# Nanobody side chains on a charged face of a thioesterase domain

The target is a thioesterase domain-containing protein from Chloroflexota, and the site considered here is a difficult one. Acidic, basic and neutral polar side chains crowd together, with only a few greasy patches between them. A binder must pair its charges correctly, satisfy polar groups that would otherwise lose their water, and still find enough surface to pack against. The structures and the binding outcomes below all come from computation on modelled interfaces; none was measured in a laboratory.

Target sequence: MDKWPADLDPKALAQWVERHFDGTLMGLLGMQVIEVSKERAVVELPFHTGITTPSGHVHAGAMVSLADTSATFAAMAVSEPAVPLEEMPVAVSISSQIVGNVQEGTLRSESTVTHPGRTLMAVTTRITADGGKLLALVNSSHYIRPHSGIKEPT

Starting nanobody sequence: QVQLVESGGGSVQAGGSLRLSCAASGSFNSLFAMGWFRQAPGKEREGVAALRLRSELEYYANSVKGRFTVSLDNAKNTVYLQMNSLKPEDTALYYCAARQGGGKKPLEPEDYDYWGQGTQVTVSA

In silico complex, binder last:
Amino acid sequence: MDKWPADLDPKALAQWVERHFDGTLMGLLGMQVIEVSKERAVVELPFHTGITTPSGHVHAGAMVSLADTSATFAAMAVSEPAVPLEEMPVAVSISSQIVGNVQEGTLRSESTVTHPGRTLMAVTTRITADGGKLLALVNSSHYIRPHSGIKEPT
Amino acid sequence: QVQLVESGGGSVQAGGSLRLSCAASGSFNSLFAMGWFRQAPGKEREGVAALRLRSELEYYANSVKGRFTVSLDNAKNTVYLQMNSLKPEDTALYYCAARQGGGKKPLEPEDYDYWGQGTQVTVSA
Repeated sequence: MDKWPADLDPKALAQWVERHFDGTLMGLLGMQVIEVSKERAVVELPFHTGITTPSGHVHAGAMVSLADTSATFAAMAVSEPAVPLEEMPVAVSISSQIVGNVQEGTLRSESTVTHPGRTLMAVTTRITADGGKLLALVNSSHYIRPHSGIKEPT
Repeated sequence: QVQLVESGGGSVQAGGSLRLSCAASGSFNSLFAMGWFRQAPGKEREGVAALRLRSELEYYANSVKGRFTVSLDNAKNTVYLQMNSLKPEDTALYYCAARQGGGKKPLEPEDYDYWGQGTQVTVSA
């Protein structure tokens, strides 16, 4: 059972996280993890027709999946202690405003924790295209599971 | 569209080294990964190594781990395969491939969209 490693630099942590995408939704869609740190998580999704609607534009669900991915890792990077991947933060609400789209290039999702609660974290995510064009703003809340075998004050 | 051109193949004796190059042209910035595959006579094409182009995550077949290294030169849109400690079993036609999207496994030929013509590597005992 793989545990979230302590003391990796942000790029090494991002690569460790991405290594676990094989056989998952993130791997099937083609997400790549660029940075995971206490300051932010950055995940990128190269455009390809497998993430589009019949109109050739990126499916809103692909953008929501991308934002959820980077937001979950942002929440995990801020939380403590290191836990198994099966105990990572769980999204309990996701609200998105899709304001743009693309048919080429790479989507970049950057998530930052805006409220680092012990039980519930609020995360804000921006999805941009190459050159910085805004595609989506996403706000989400993530439930932080109690640590196994350790009793926490409330 | 993407075109892939391999170079650097040749003949070496066992224990030797070669470096393969794969230059990509066309829509490089939308590619998810590039990889190296090989096919020996009478065998199926198999994955050797792959590199995710944005995260730089590397994957290797078990038979080449520790001997082969994949790398990227972004300025030239070129992926390299450094092959050290070569064995006669490494003799094959080596293909560069590229993929736009994700898939189930990083070294599955069916998941790659663009292919080069191949370059021969021959390792004599």

In the starting model, CDR2 did most of the work. Arg52 paired with the target's Glu18 and Asp22, Arg54 with its Glu44, and Glu56 with its Lys11. Ser55 hydrogen-bonded to target residues Gln15, Glu18 and Gln32, while Leu57 lay against Gln15, Glu18 and Arg19. From CDR1, Phe32 covered the target's Gly30, Gln32 and Pro46. In CDR3, the backbone of Gly103 bonded to that of the target's Gly27. This design was the first parent.

## Q100V in CDR3

The Q100V mutation was predicted to leave binding essentially unchanged, so the parent was kept. Gln100 had sat loosely near the target's Pro46, Phe47 and His48. Val100 packed against His48, but the binder's Phe32 lost its packing on Pro46. A small gain and a small loss may have cancelled out.

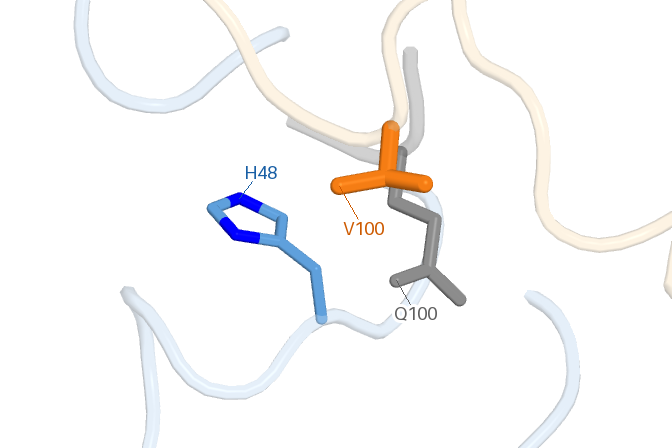
Close-up of Q100V, with the old side chain in gray, the new one in orange and the target's His48 in blue. The close-ups each come from a single predicted structure, whose polar contacts are dashed; a bond that most other predictions lack is treated as absent in the text.

## K104I in CDR3

Exchanging Lys104 for isoleucine was predicted to impair binding, and the parent stayed in place. The lysine had made only light contact with the target's Asp22, Gly23 and Leu28, and the model gave no reliable position for the isoleucine. The likely cost is a positive charge lost near Asp22, for which a greasy side chain offers no substitute.

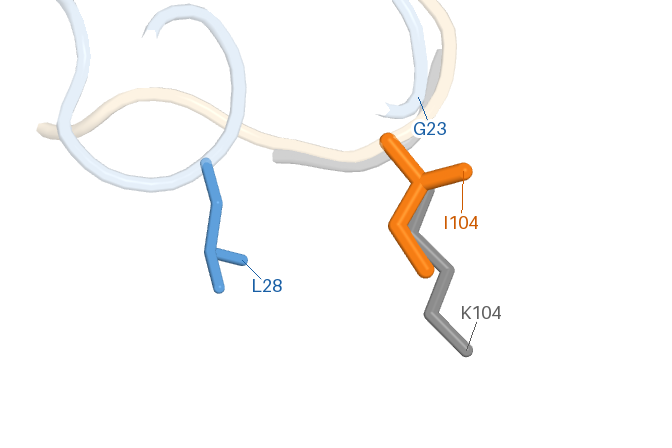
Close-up of K104I beside the target's Gly23 and Leu28.

## S55A in CDR2

The modelled interaction became much weaker with S55A, and the mutation was not carried forward. In the parent, the backbone of Ser55 bonded to the target's Gln15 and Gln32, and its side chain bonded to Glu18 and Gln32. Alanine has no hydroxyl, so it cannot make those side-chain bonds, which probably explains much of the loss. The mutant's interface was not predicted with confidence.

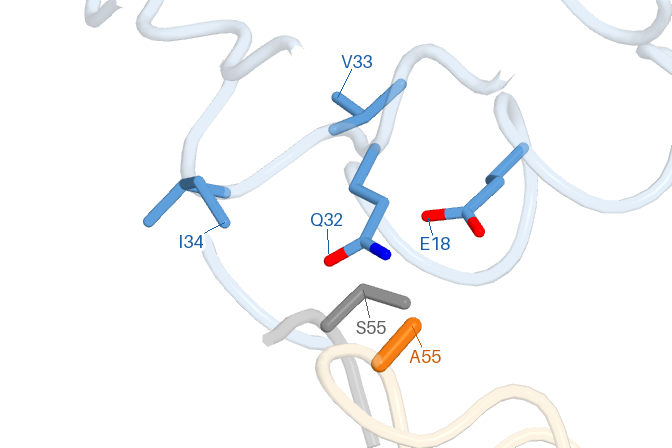
Close-up of S55A, with the target's Glu18, Gln32, Val33 and Ile34.

## S55R and Y59L in CDR2

Together, S55R and Y59L were expected to hurt binding badly, and the parent was retained. Ser55 had the hydrogen bonds just described, while Tyr59 only brushed the target's Arg19 and Asp22. Neither new side chain could be placed with confidence. Arginine could in principle pair with Glu18, but it is far bulkier than serine and may not fit in its place. The pair does not show how much Y59L contributed.

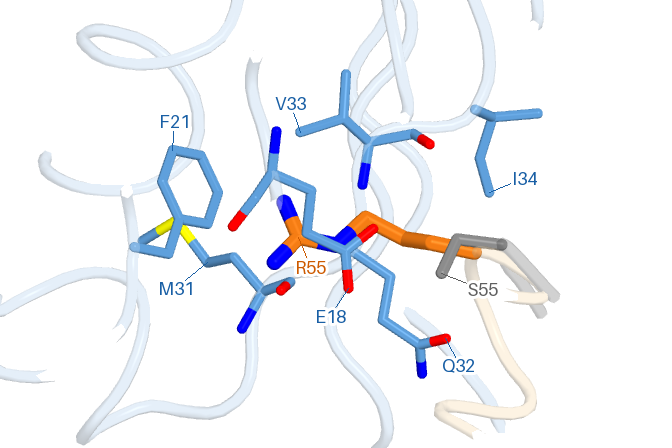
Close-up of S55R laid onto the parent's pose, with the target's Glu18, Phe21, Met31, Gln32, Val33 and Ile34.

## N29R in CDR1

The N29R mutation was predicted to improve binding, and this mutant became the new parent. Asn29 had lain close to the target's Gly105, Thr106 and Asp130 without firm contact. Arg29 packed on Gly105 and Asp130, formed a salt bridge with Asp130, and bonded to Thr106 through its backbone. The opposite charges of arginine and aspartate are the likeliest source of the gain. Phe32 again lost its packing on Pro46, evidently without cancelling the benefit.

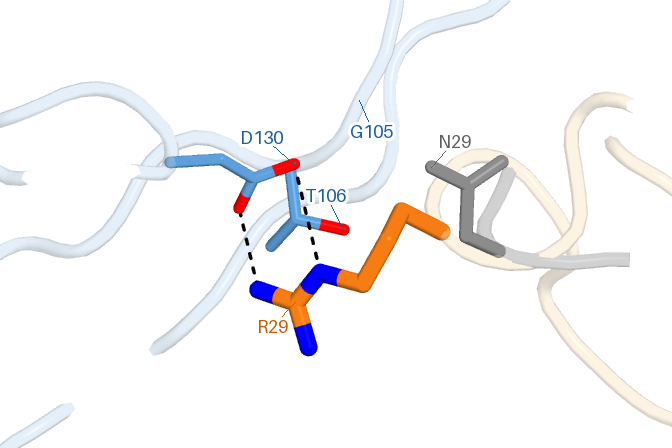
Close-up of N29R, with the target's Gly105, Thr106 and Asp130.

## S55L in CDR2

Putting leucine at position 55 was predicted to diminish binding severely, so the parent, now carrying Arg29, did not change. Serine's side-chain bonds to the target's Glu18 and Gln32 were again at stake, and the leucine had no dependable modelled position. Leucine cannot hydrogen-bond through its side chain, which probably leaves those polar partners unsatisfied.

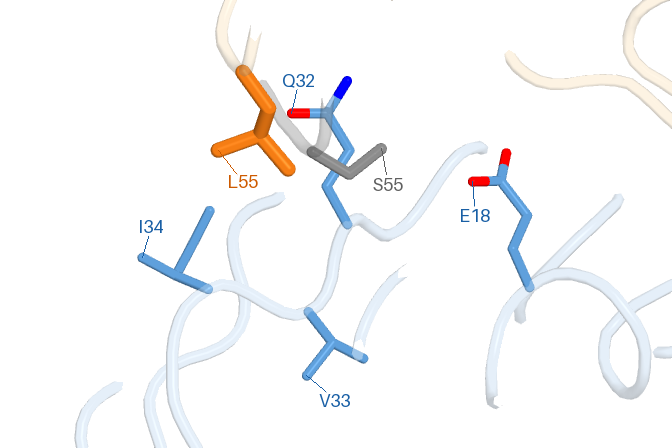
Close-up of S55L, with the target's Glu18, Gln32, Val33 and Ile34.

## F32Y in CDR1 and D113N in CDR3

With F32Y and D113N combined, the modelled interaction grew stronger, and the double mutant became the parent. The contacts do not explain why. Tyr32 kept what Phe32 had: packing on the target's Gly30 and Gln32, and a backbone hydrogen bond to Gln32. Residue 113 had no steady contact with the target before or after. Arg29 even lost its packing on Asp130. The credit cannot be divided between the two mutations.

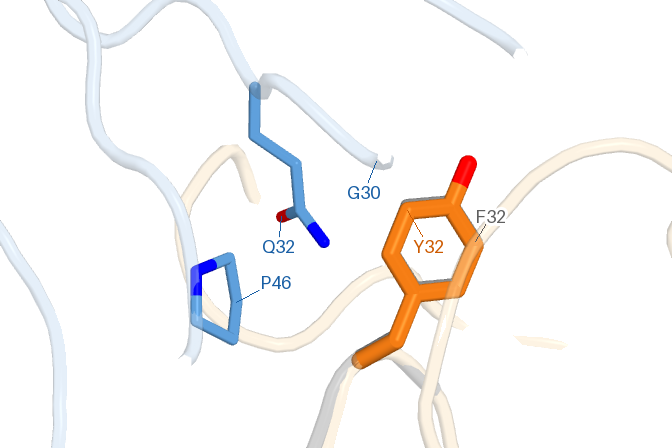
Close-up of F32Y, with the target's Gly30, Gln32 and Pro46.

## E108D in CDR3

No meaningful change in binding was predicted for E108D, and the parent was left alone. Neither the glutamate nor the aspartate held a steady contact with the target. The mutation keeps the negative charge and shortens the side chain slightly, a mild change at a position away from the contacts.

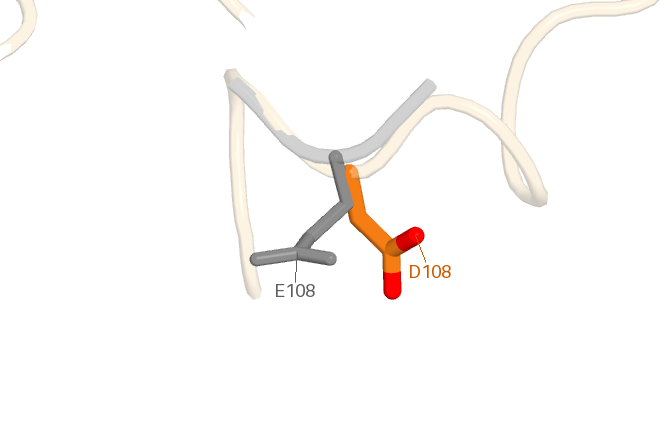
Close-up of E108D, where no target residue is close enough to be drawn.

## R52N and R54Y in CDR2

The combination of R52N and R54Y was predicted to impair binding drastically, and the parent stood. Arg52 had formed salt bridges with the target's Glu18 and Asp22 and packed on Gln32. Arg54 had bonded to Gln32 through its backbone and packed on Gln32, Glu44, Pro46 and Thr106. The model could not settle either replacement. Both mutations remove a positive charge from an acidic part of the target, a plausible cause, but the mutant cannot say which loss mattered more.

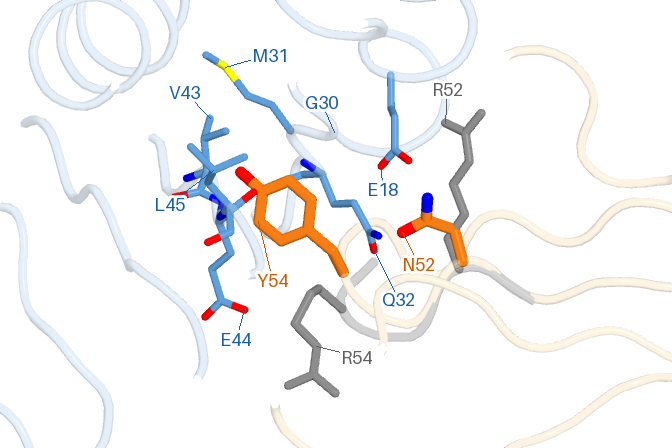
Close-up of R52N and R54Y laid onto the parent's pose, with the target's Glu18, Gly30, Met31, Gln32, Val43, Glu44 and Leu45.

## L31P in CDR1 and L57T in CDR2

Introducing L31P and L57T together was expected to hurt binding greatly, so neither was kept. Leu31 had only grazed the target's Pro46, whereas Leu57 had packed on Gln15, Glu18 and Arg19. Neither new residue had a trustworthy position. Threonine is smaller and more polar than leucine and probably covers that patch less well, though the proline may also have done harm.

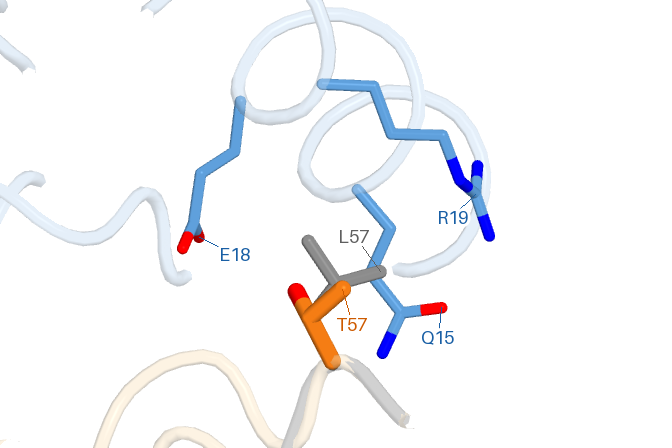
Close-up of L57T laid onto the parent's pose, with the target's Gln15, Glu18 and Arg19.

## D111E in CDR3

The D111E mutation was predicted to boost binding, and the mutant became the parent. Here too the contacts offer no explanation. Neither acid touched the target steadily, and the backbone bond between the binder's Gly103 and the target's Gly27 disappeared. The charge is the same and the side chain slightly longer; how that helps is unclear.

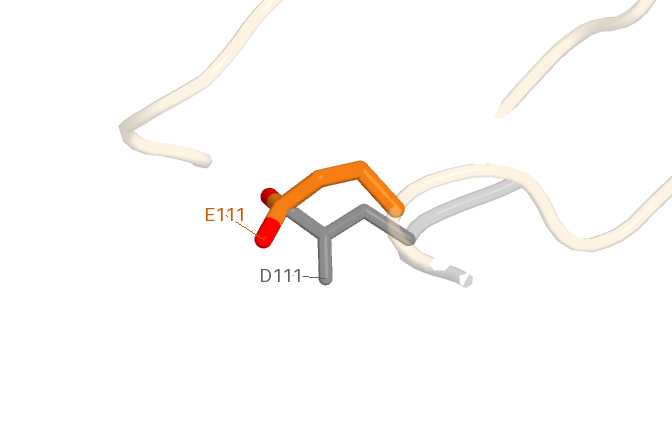
Close-up of D111E, where no target residue is close enough to be drawn.

## R29N in CDR1

Returning position 29 to asparagine was predicted to weaken binding, and Arg29 stayed in the parent. Asn29 kept the backbone bond to the target's Thr106 but lost the packing on Gly105 and the salt bridge with Asp130. A salt bridge between the binder's Arg54 and the target's Glu44 appeared, yet did not make up the difference. Asparagine carries no charge to offer Asp130, which fits the earlier gain from the reverse change.

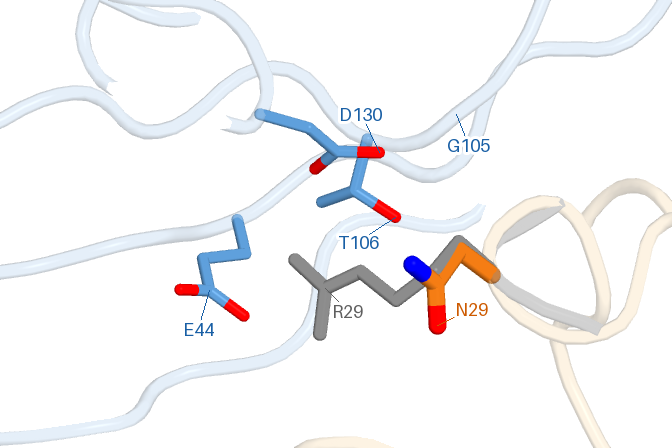
Close-up of R29N, with the target's Glu44, Gly105, Thr106 and Asp130.

## L57F in CDR2

Phenylalanine at position 57 was predicted to be highly damaging to binding, and the parent kept its leucine. Leu57 had packed on the target's Gln15, Glu18 and Arg19, while the phenylalanine could not be positioned reliably. It is greasy too, but larger and flat, so the likely problem is size or shape rather than polarity.

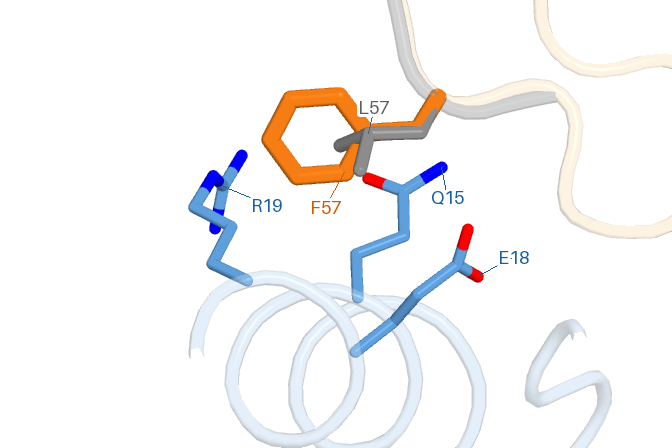
Close-up of L57F laid onto the parent's pose, with the target's Gln15, Glu18 and Arg19.

## Y32V in CDR1

The modelled interaction weakened with Y32V, and the parent was unchanged. Val32 kept the backbone bond to the target's Gln32 and gained packing on Pro46, but gave up Tyr32's packing on Gly30 and Gln32. Elsewhere, Arg52 lost its salt bridge with Asp22. Valine is smaller and not aromatic, so it probably covers less of the surface.

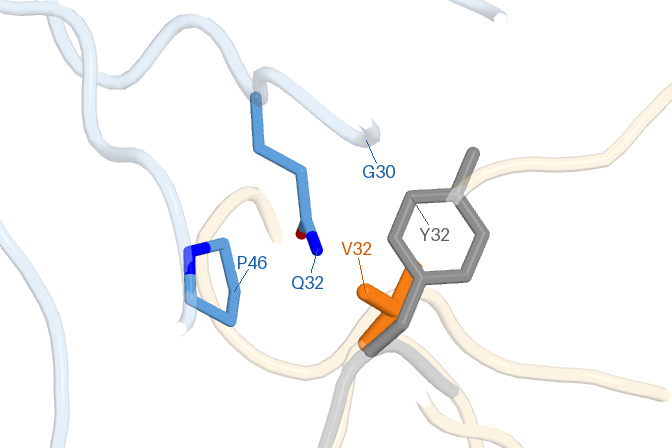
Close-up of Y32V, with the target's Gly30, Gln32 and Pro46.

## R54H in CDR2

Histidine at position 54 was expected to hurt binding severely, so the parent remained. The whole pose shifted. His54 hydrogen-bonded to the target's Glu18 and packed on Gln32 and Val33, but Arg54's backbone bond to Gln32 and its packing on Glu44 and Pro46 were gone. Arg29 turned to Glu44 and lost its contacts with Gly105 and Thr106, and Ser30 lost its bond to the backbone of Gly105. Histidine is shorter than arginine and less reliably charged, which may be why it could not hold the original arrangement.

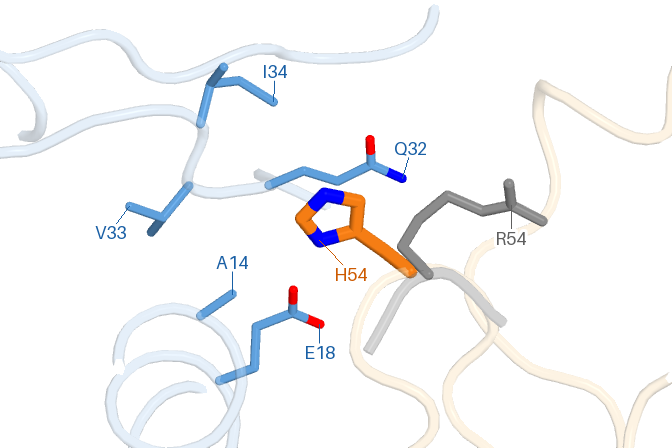
Close-up of R54H, with the old binder laid onto the new pose and the target's Ala14, Glu18, Gln32, Val33 and Ile34.

## The final design

The best design was the last parent, which carries N29R, F32Y, D113N and D111E. It was predicted to bind far better than the starting nanobody, with a confidently modelled interface.

Final nanobody sequence: QVQLVESGGGSVQAGGSLRLSCAASGSFRSLYAMGWFRQAPGKEREGVAALRLRSELEYYANSVKGRFTVSLDNAKNTVYLQMNSLKPEDTALYYCAARQGGGKKPLEPEEYNYWGQGTQVTVSA

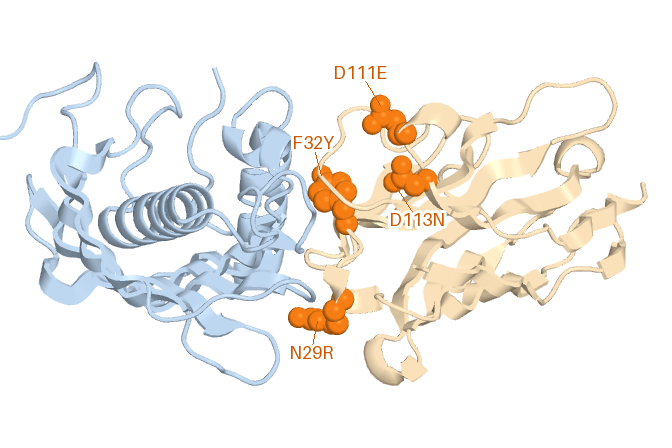
The whole final complex, with the target in pale blue, the binder in pale orange and the side chains that differ from the start as orange spheres.

## What this target wants from a binder

The predictions favor a CDR2 that keeps its polar and charged pattern. Position 55 wants a small side chain that can hydrogen-bond to the target's Glu18 and Gln32. Serine did this, while alanine and leucine each cost a great deal, as did arginine when paired with Y59L. A positive charge near Glu18 is therefore no substitute for the right small polar group.

Position 54 favors arginine. Histidine alone was severely damaging, and tyrosine failed alongside R52N. Arginine at 52 faces Glu18 and Asp22 and looks worth keeping, though it was never tested alone. Position 57 favors leucine: phenylalanine alone was very costly, and threonine did poorly in company with L31P. Glu56, paired with the target's Lys11, was not tested.

In CDR1, position 29 wants a positive charge for Asp130, and arginine beat asparagine in both directions. Position 32 favors a broad aromatic over valine; whether tyrosine beats phenylalanine remains open, because D113N came with it. Ser30, bonded to the backbone of Gly105, is a sensible residue to leave alone.

CDR3 gives less clear guidance. Lysine at 104 is preferred to isoleucine, and glutamate at 111 to aspartate, the latter for no visible reason. Valine at 100 and aspartate at 108 appear tolerated. Above all, the predictions advise against removing positive charge near the target's acids, greasy replacements at position 55, and changes of size at position 57.